Client: How does an antibody grip a surface where acidic side chains crowd together beside a basic loop and greasy stretches of helix? That is the problem with this site on an HTH lacI-type domain-containing protein from Bacteroidota.

The target sequence is: MKYTTIIDIAQTLGISKSTVSRALRGDNQNVSKETKQKILAMAEKMGYTRNELAVNLRRQSTRTIGIVVPELQTPFYMNFIACAQQELNKEGYRIILAQSDENPDIELSNLQMFQDCRVEGILISVCHTKRNLEIYQRIIKKRHTYGIL

The starting Fv is: VH: EVQLQESGPSLVKPSQTLSLTCSVTGDSITSDYWSWIRKFPGNKLEYMGYITKSGRAYYHPSLKSRISITRDTSKNQYYLQLNSVTTEDTATYYCASGGLDVWGAGTTVTVSS VL: DIVLTQSPATLSVTPGDSVSLSCRASQSLYINLHWYQQKSHESPRLLIKYATIRLSGIPSRFSGSGSGTDFTLSINSVETEDFGMYFCQQSPVRNYTFGGGTKLEIK

Modelled complex:
């Protein structure tokens, strides 16, 4: 599938690539309001879609929240996940859901997977605090934001 | 100090149900999760499954159709049932605490006609 | 299923030797690998949890290392009480598996 590029928009409008790039990033200080509106209108007309993966790498953000629950048989966890997904979607976040089967070892493995996926935050309902407190404290001290249910 | 002790028959006939008891002392069985493991002749270990603090049981997929793990909190015991046994189920059976840091002494079960 | 391959199958050593036992996983375990010792006529004994964490009461000559797929149990200056079987075990999913074991025996 062929995509419209910043170069294509710039050539069509007769302006520089850097001006198009600034307008598409939302830079209001270096592009006039009229020029920005022209660029946005032409991008829409030509079917320009920003590559969300490349944008995420530039922002160093995944817009992803990890959620770990012990199990999915209880309505409480199902309702919590549904509500959390709705609220996170409003803020442009997506979720990765994992189930620990009430096993602290599986819970830890899920946290490690979220770290590898570079999630921005983790919501967790811990299933057993007695066994792995020291390991969880070591993991929680990493750079991620944690919410504990 | 937590201690676990297995009990049950040492001989079971093919096609019958193997039933074992694990008695736990030194802790409540509702404070942790608890496991069953077996060791075959030839030193192969197999994890069979566990029962959680909430009383739900989880099983190794290869055994799911014929295994049951249950408990009686008033007796501080948990149980293994393995249905439709064959000679290939001959093993030493262990109960163990959740992190496998405390094990029972083991009980050897032979399946033979 | 996750397969754990332990090597060597048998390791013959003289007391005082330092040794390393290998466990390789068919897929990444992160740090979710544990080491057990089982002597003749005894139940297994957990030595190392989560690849590197030695349990209380385990002698300091035992240490664990590795992550992902390659894990090592090291015994610095083997003592006569250390002879027996050593097993690794994985825990990132509920269908846990054990390695086939390494026998540590006197030369």

Consultant: Burying a charge costs it its water, so it generally needs a salt bridge or hydrogen bonds in return. All structures and binding effects here are computed, not measured, and may be mistaken. Numbering runs sequentially along each chain. H: and L: mark the antibody's heavy and light chains, and unprefixed residues are the target's.

Client: With the starting design as the current lead, how does H:Y33R/L:N32Q fare?

Consultant: It underperforms badly in silico. In the lead, H:Tyr33 of CDR-H1 rests against Asn103 and Pro104, while L:Asn32 of CDR-L1 hydrogen-bonds to Gln112. The candidate has no reliable pose. Arginine may be a poor substitute for a flat ring against proline, but the longer glutamine could also be responsible.

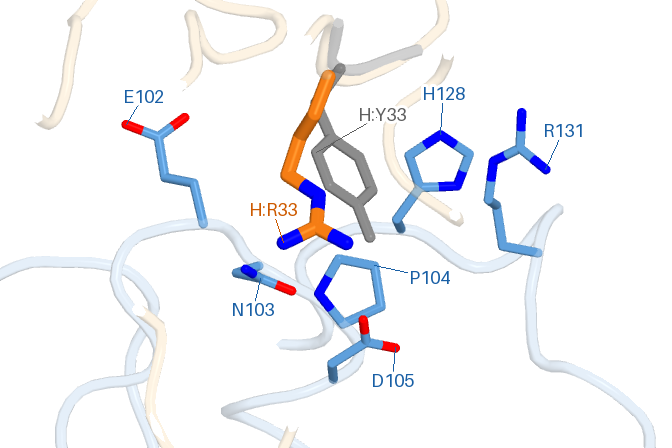
H:Y33R overlaid on the earlier pose near Asn103 and Pro104, with the old side chain gray, the new one orange and target residues blue. In every panel, a dashed line is a polar contact in that particular model; the text counts only contacts that most of the models share.

Client: What about H:Y50F/L:Y96N?

Consultant: Predicted binding is reduced, and the pose is uncertain. H:Tyr50 in CDR-H2 lies against Asn103 and hydrogen-bonds to the backbone of Asp101. L:Tyr96 in CDR-L3 hydrogen-bonds to Asn103 and Asp105. Phenylalanine lacks the hydroxyl and asparagine lacks the reach, so both polar anchors are probably compromised.

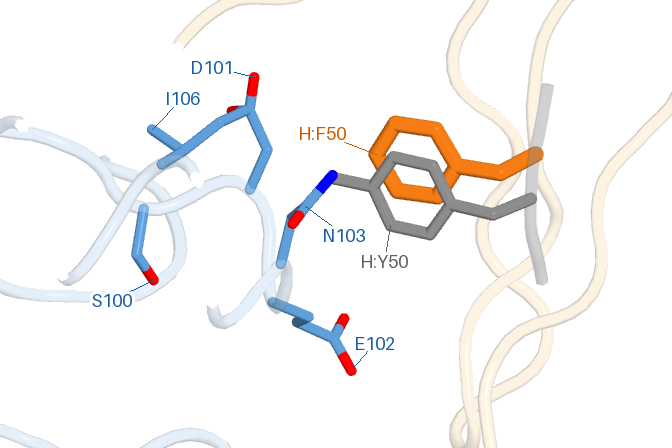
H:Y50F beside Asp101 and Asn103.

Client: And H:G98N/L:Y96N?

Consultant: Predicted affinity decreases sharply, with no dependable pose. Besides shortening L:Tyr96 again, this adds a side chain at H:Gly98 in CDR-H3, which only grazes Arg131. The short loop may need glycine's flexibility or small size.

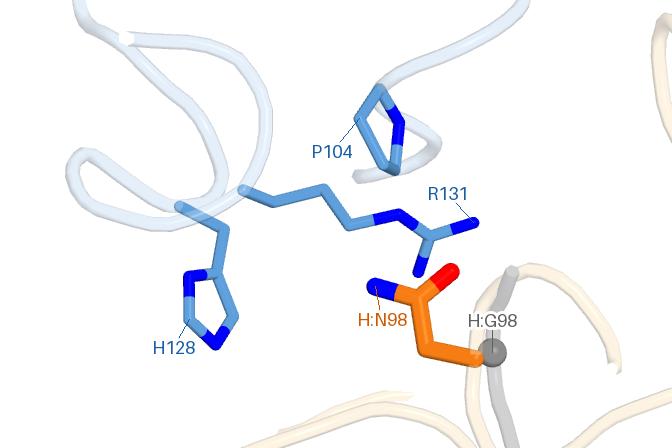
H:G98N near Pro104, His128 and Arg131.

Client: What happens with H:G99S/L:V93T?

Consultant: Predicted binding is essentially unchanged. H:Ser99 in CDR-H3 brushes Arg131 as glycine does, and L:Thr93 in CDR-L3 brushes Ile106 as valine does. L:Tyr96 settles against Asp105, but neither new hydroxyl finds a target partner. The lead stays.

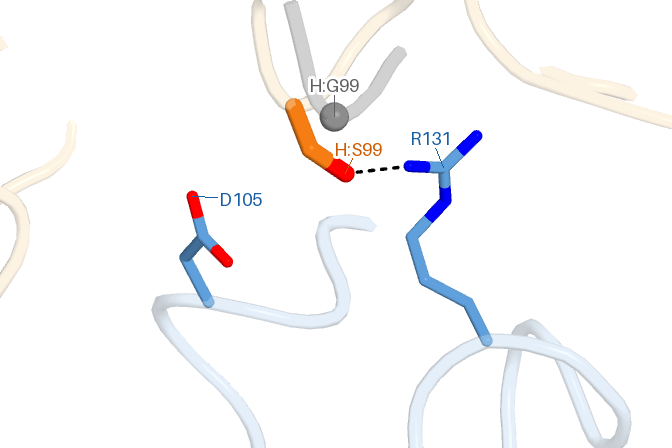
H:G99S near Asp105 and Arg131.

Client: How about H:Y50T/L:R94H?

Consultant: This candidate underperforms by a wide margin in silico and cannot be placed reliably. Threonine is probably too short for H:Tyr50's backbone hydrogen bond. L:Arg94 in CDR-L3 forms a salt bridge with Asp101, which a shorter, mostly neutral histidine is unlikely to reproduce. Both mutations thus threaten the hold on one target residue.

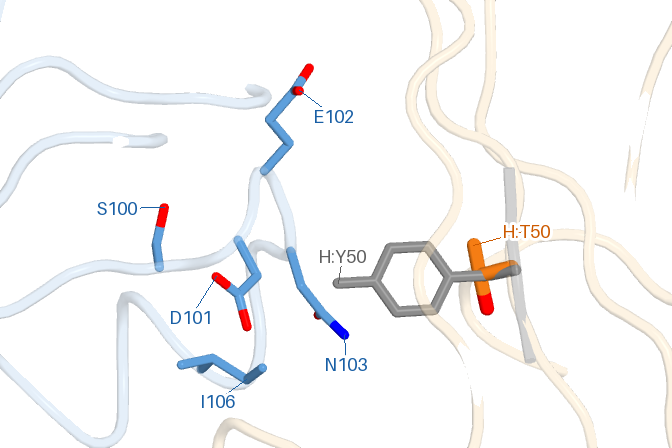
H:Y50T overlaid on the earlier pose near Asp101 and Asn103.

Client: What does H:D32E/H:D101Y do?

Consultant: It performs about level with the lead in silico, so it is not kept. In CDR-H1, H:Glu32 retains the aspartate's salt bridge to Arg131 but loses its hydrogen bond to His128. In CDR-H3, H:Tyr101 gives up another bridge to Arg131 and merely skims Ile135. A new bridge from L:Lys49 to Asp105 may compensate.

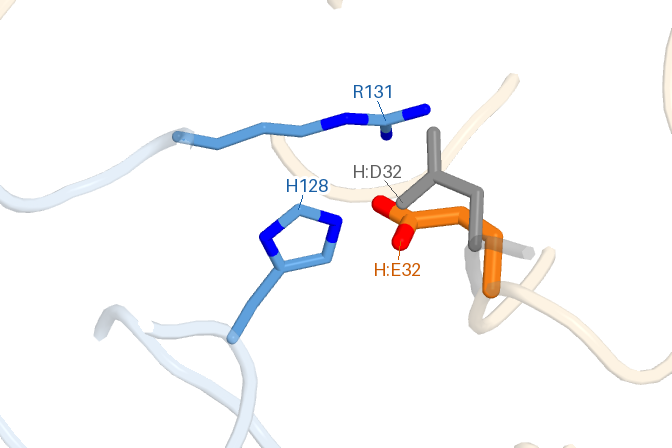
H:D32E beside His128 and Arg131.

Client: And H:S54V/H:R56Y?

Consultant: Predicted binding is greatly reduced, and no trustworthy pose emerges. In the lead's CDR-H2, H:Ser54 hydrogen-bonds to Glu102, and H:Arg56 forms salt bridges with Glu71 and Glu102. Removing a small donor and a positive charge together plausibly leaves these carboxylates poorly satisfied.

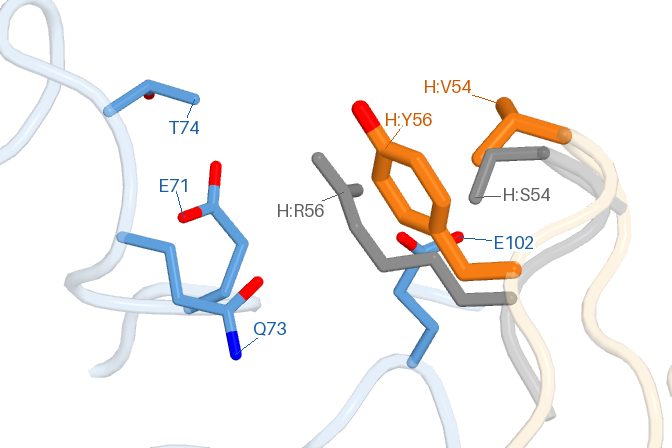
H:S54V/H:R56Y near Glu71 and Glu102.

Client: Where does L:R94S/L:Y96V land?

Consultant: Predicted affinity decreases, with the pose unresolved. Serine cannot make L:Arg94's salt bridge to Asp101, and valine cannot make L:Tyr96's hydrogen bonds to Asn103 and Asp105. CDR-L3 appears to need long side chains with polar tips.

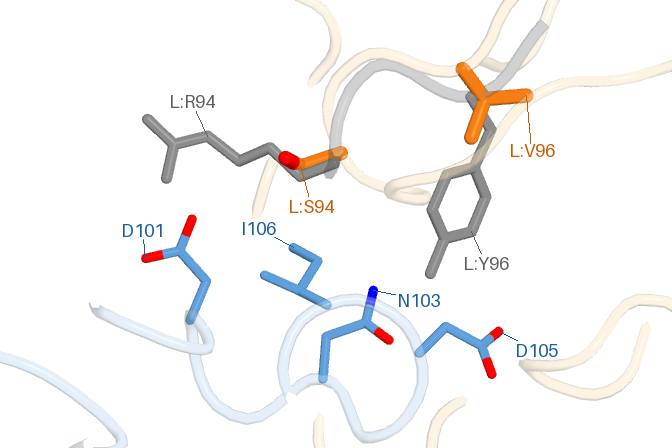
L:R94S/L:Y96V facing Asp101, Asn103 and Asp105.

Client: What about H:Y50A/H:G99I?

Consultant: The pair falls far below the lead in silico and lacks a credible pose. Alanine removes both the ring against Asn103 and the hydroxyl near Asp101. Isoleucine might also crowd H:Gly99's place near Arg131, even though the smaller serine is tolerated.

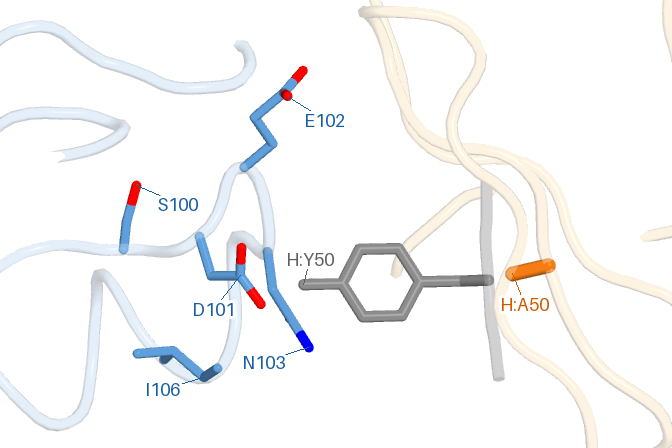
H:Y50A near Asp101 and Asn103.

Client: How does H:Y50G/L:I31F compare?

Consultant: Predicted affinity drops steeply. Glycine strips away the whole H:Tyr50 side chain, which could be explanation enough. L:Ile31 in CDR-L1 makes only glancing contact with Gln112 and Arg138, and with the pose in doubt, phenylalanine's effect there is unknown.

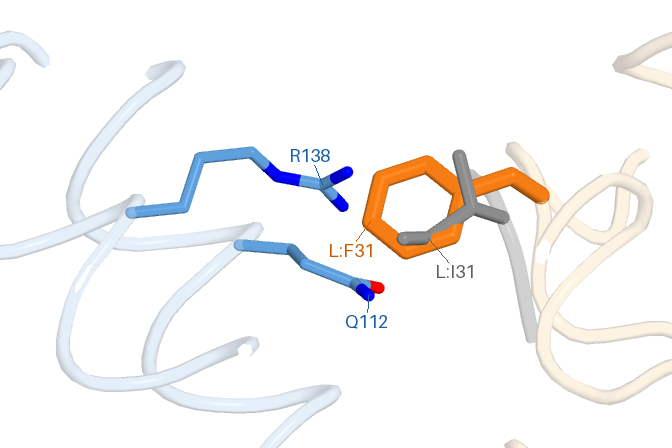
L:I31F near Gln112 and Arg138.

Client: And H:G98V/L:L29F?

Consultant: It underperforms heavily in silico, without a settled pose. L:Leu29 in CDR-L1 has no consistent target contact and H:Gly98 hardly reaches Arg131, so lost contacts explain little. Added bulk may distort either loop, which would fit the result with H:G98N.

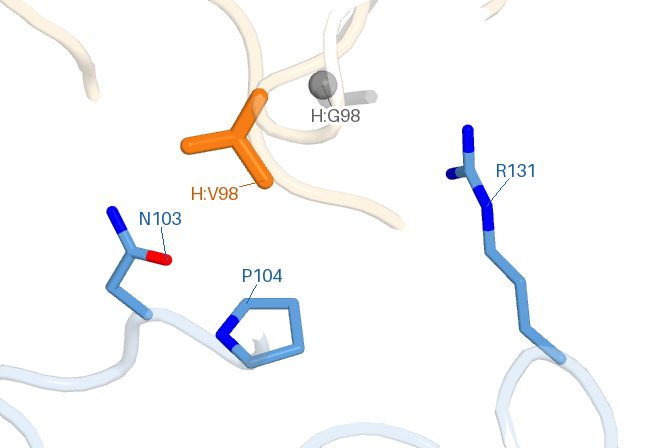
H:G98V near Asn103, Pro104 and Arg131.

Client: What comes of H:Y33W/H:T52A?

Consultant: Predicted binding is improved, and this becomes the current lead. H:Trp33 keeps tyrosine's contacts with Asn103 and Pro104 and extends to Asp105. In CDR-H2, H:Ala52 still touches Glu102 but loses threonine's hydrogen bond to it, while H:Tyr58 gains one. H:Ser31 and H:Asp32 lose their bonds to His128, and H:Asp32 now leans on Arg131. A broader ring with a smaller neighbor may fit more snugly, though their contributions cannot be separated.

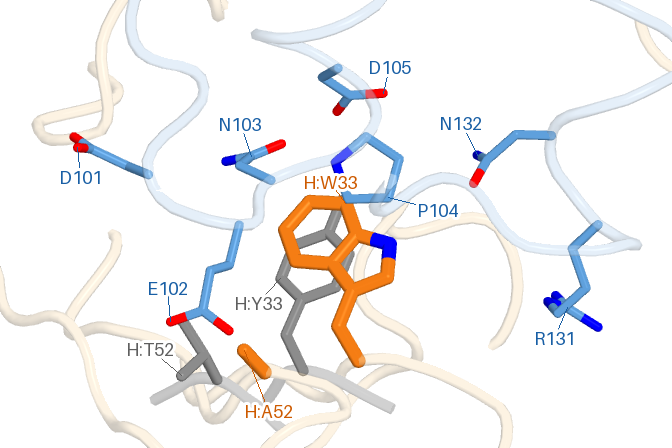
H:Y33W/H:T52A against Glu102, Asn103, Pro104 and Asp105.

Client: On that background, what about H:Y50N/H:D101Q?

Consultant: Predicted binding is much reduced. Neither H:Asn50 nor H:Gln101 keeps a stable target contact, so the tyrosine's hold on Asp101 and Asn103 disappears along with a salt bridge to Arg131. H:Asp32 also loses close contact with Arg131, and L:Ile53 with Ile139. Since the H:D101Y candidate gives up that bridge at no net cost, losing the tyrosine is the likelier cause.

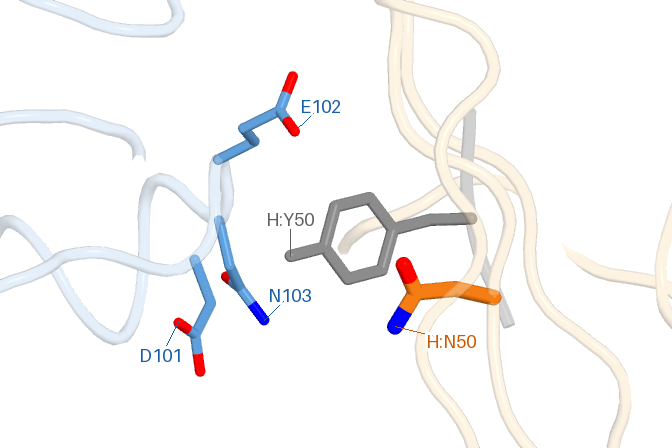
H:Y50N near Asp101, Glu102 and Asn103.

Client: And H:K53V/H:V102I?

Consultant: It outperforms the current lead in silico and replaces it. In CDR-H2, H:Lys53 lies against Thr129, whereas valine only brushes His128. In CDR-H3, H:Ile102 turns valine's faint contact with Arg131 into real packing. Lys130 gains a salt bridge from H:Asp27 and contact with H:Ser31, and L:Lys49 meets Asn132. Removing a positive charge near this basic loop may help, as may covering arginine's hydrocarbon stem, but neither mutation is tested alone.

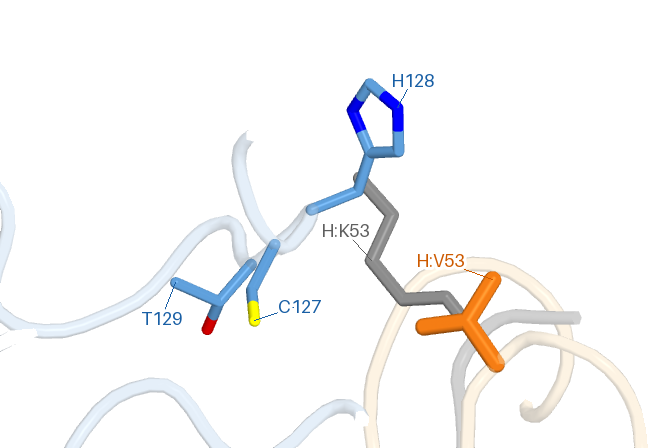
H:K53V beside His128 and Thr129.

Client: How does H:A52N/L:L55M fare from there?

Consultant: Predicted affinity decreases markedly. H:Asn52 keeps the contact with Glu102 and adds hydrogen bonds to Asp101's backbone and side chain, while H:Tyr50 switches from that backbone to the side chain. H:Ser31 loses its contact with Lys130, and H:Asp32 its packing with Thr129. L:Met55 in CDR-L2 skims Ile135 just as leucine does. Asparagine may displace a better arrangement, but the contacts do not clearly explain so large a drop.

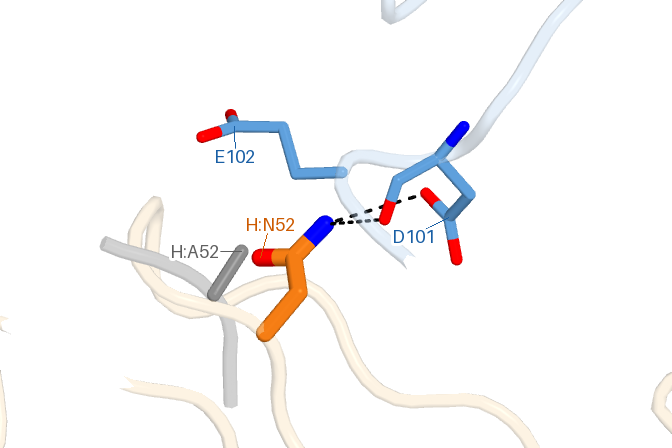
H:A52N beside Asp101 and Glu102.

Client: Which design comes out best overall?

Consultant: The one carrying H:Y33W/H:T52A/H:K53V/H:V102I. It far outperforms the start in silico, though its predicted interface is only moderately confident.

Its sequence is: VH: EVQLQESGPSLVKPSQTLSLTCSVTGDSITSDWWSWIRKFPGNKLEYMGYIAVSGRAYYHPSLKSRISITRDTSKNQYYLQLNSVTTEDTATYYCASGGLDIWGAGTTVTVSS VL: DIVLTQSPATLSVTPGDSVSLSCRASQSLYINLHWYQQKSHESPRLLIKYATIRLSGIPSRFSGSGSGTDFTLSINSVETEDFGMYFCQQSPVRNYTFGGGTKLEIK

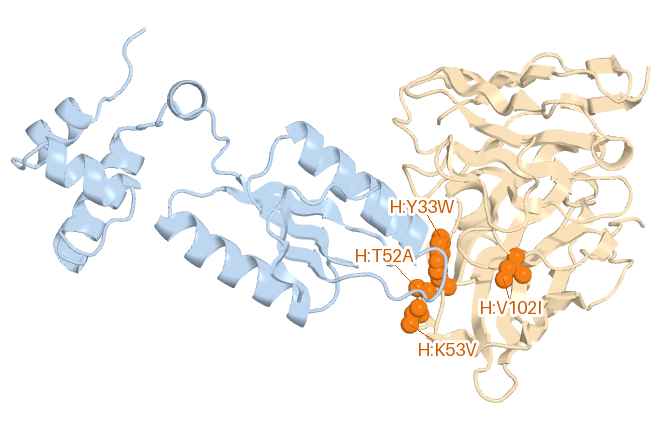
The final complex, with the target pale blue, the binder pale orange and side chains that differ from the start as orange spheres.

Client: So what does this target want from a binder?

Consultant: The predictions favor aromatic rings and well-placed donors along the acidic stretch from Asp101 to Asp105. That means tryptophan at H:33, tyrosines at H:50, H:58, L:50 and L:96, serine at H:54, and arginines at H:56 and L:94, with a small residue at H:52.

At the basic loop, they favor aspartates at H:27 and H:32 for Lys130 and Thr129, uncharged valine at H:53, and isoleucine at H:102 against Arg131. On the helices, L:Tyr50, L:Ile31 and L:Ile53 cover the greasy patch around Ile135 and Ile139, while L:Asn32 hydrogen-bonds to Gln112.

They disfavor replacing H:Tyr50 or L:Tyr96, removing the arginines that face the acids, enlarging H:Gly98, and putting arginine at H:33 or asparagine at H:52. Every candidate pairs two mutations, so these preferences are inferences about individual positions.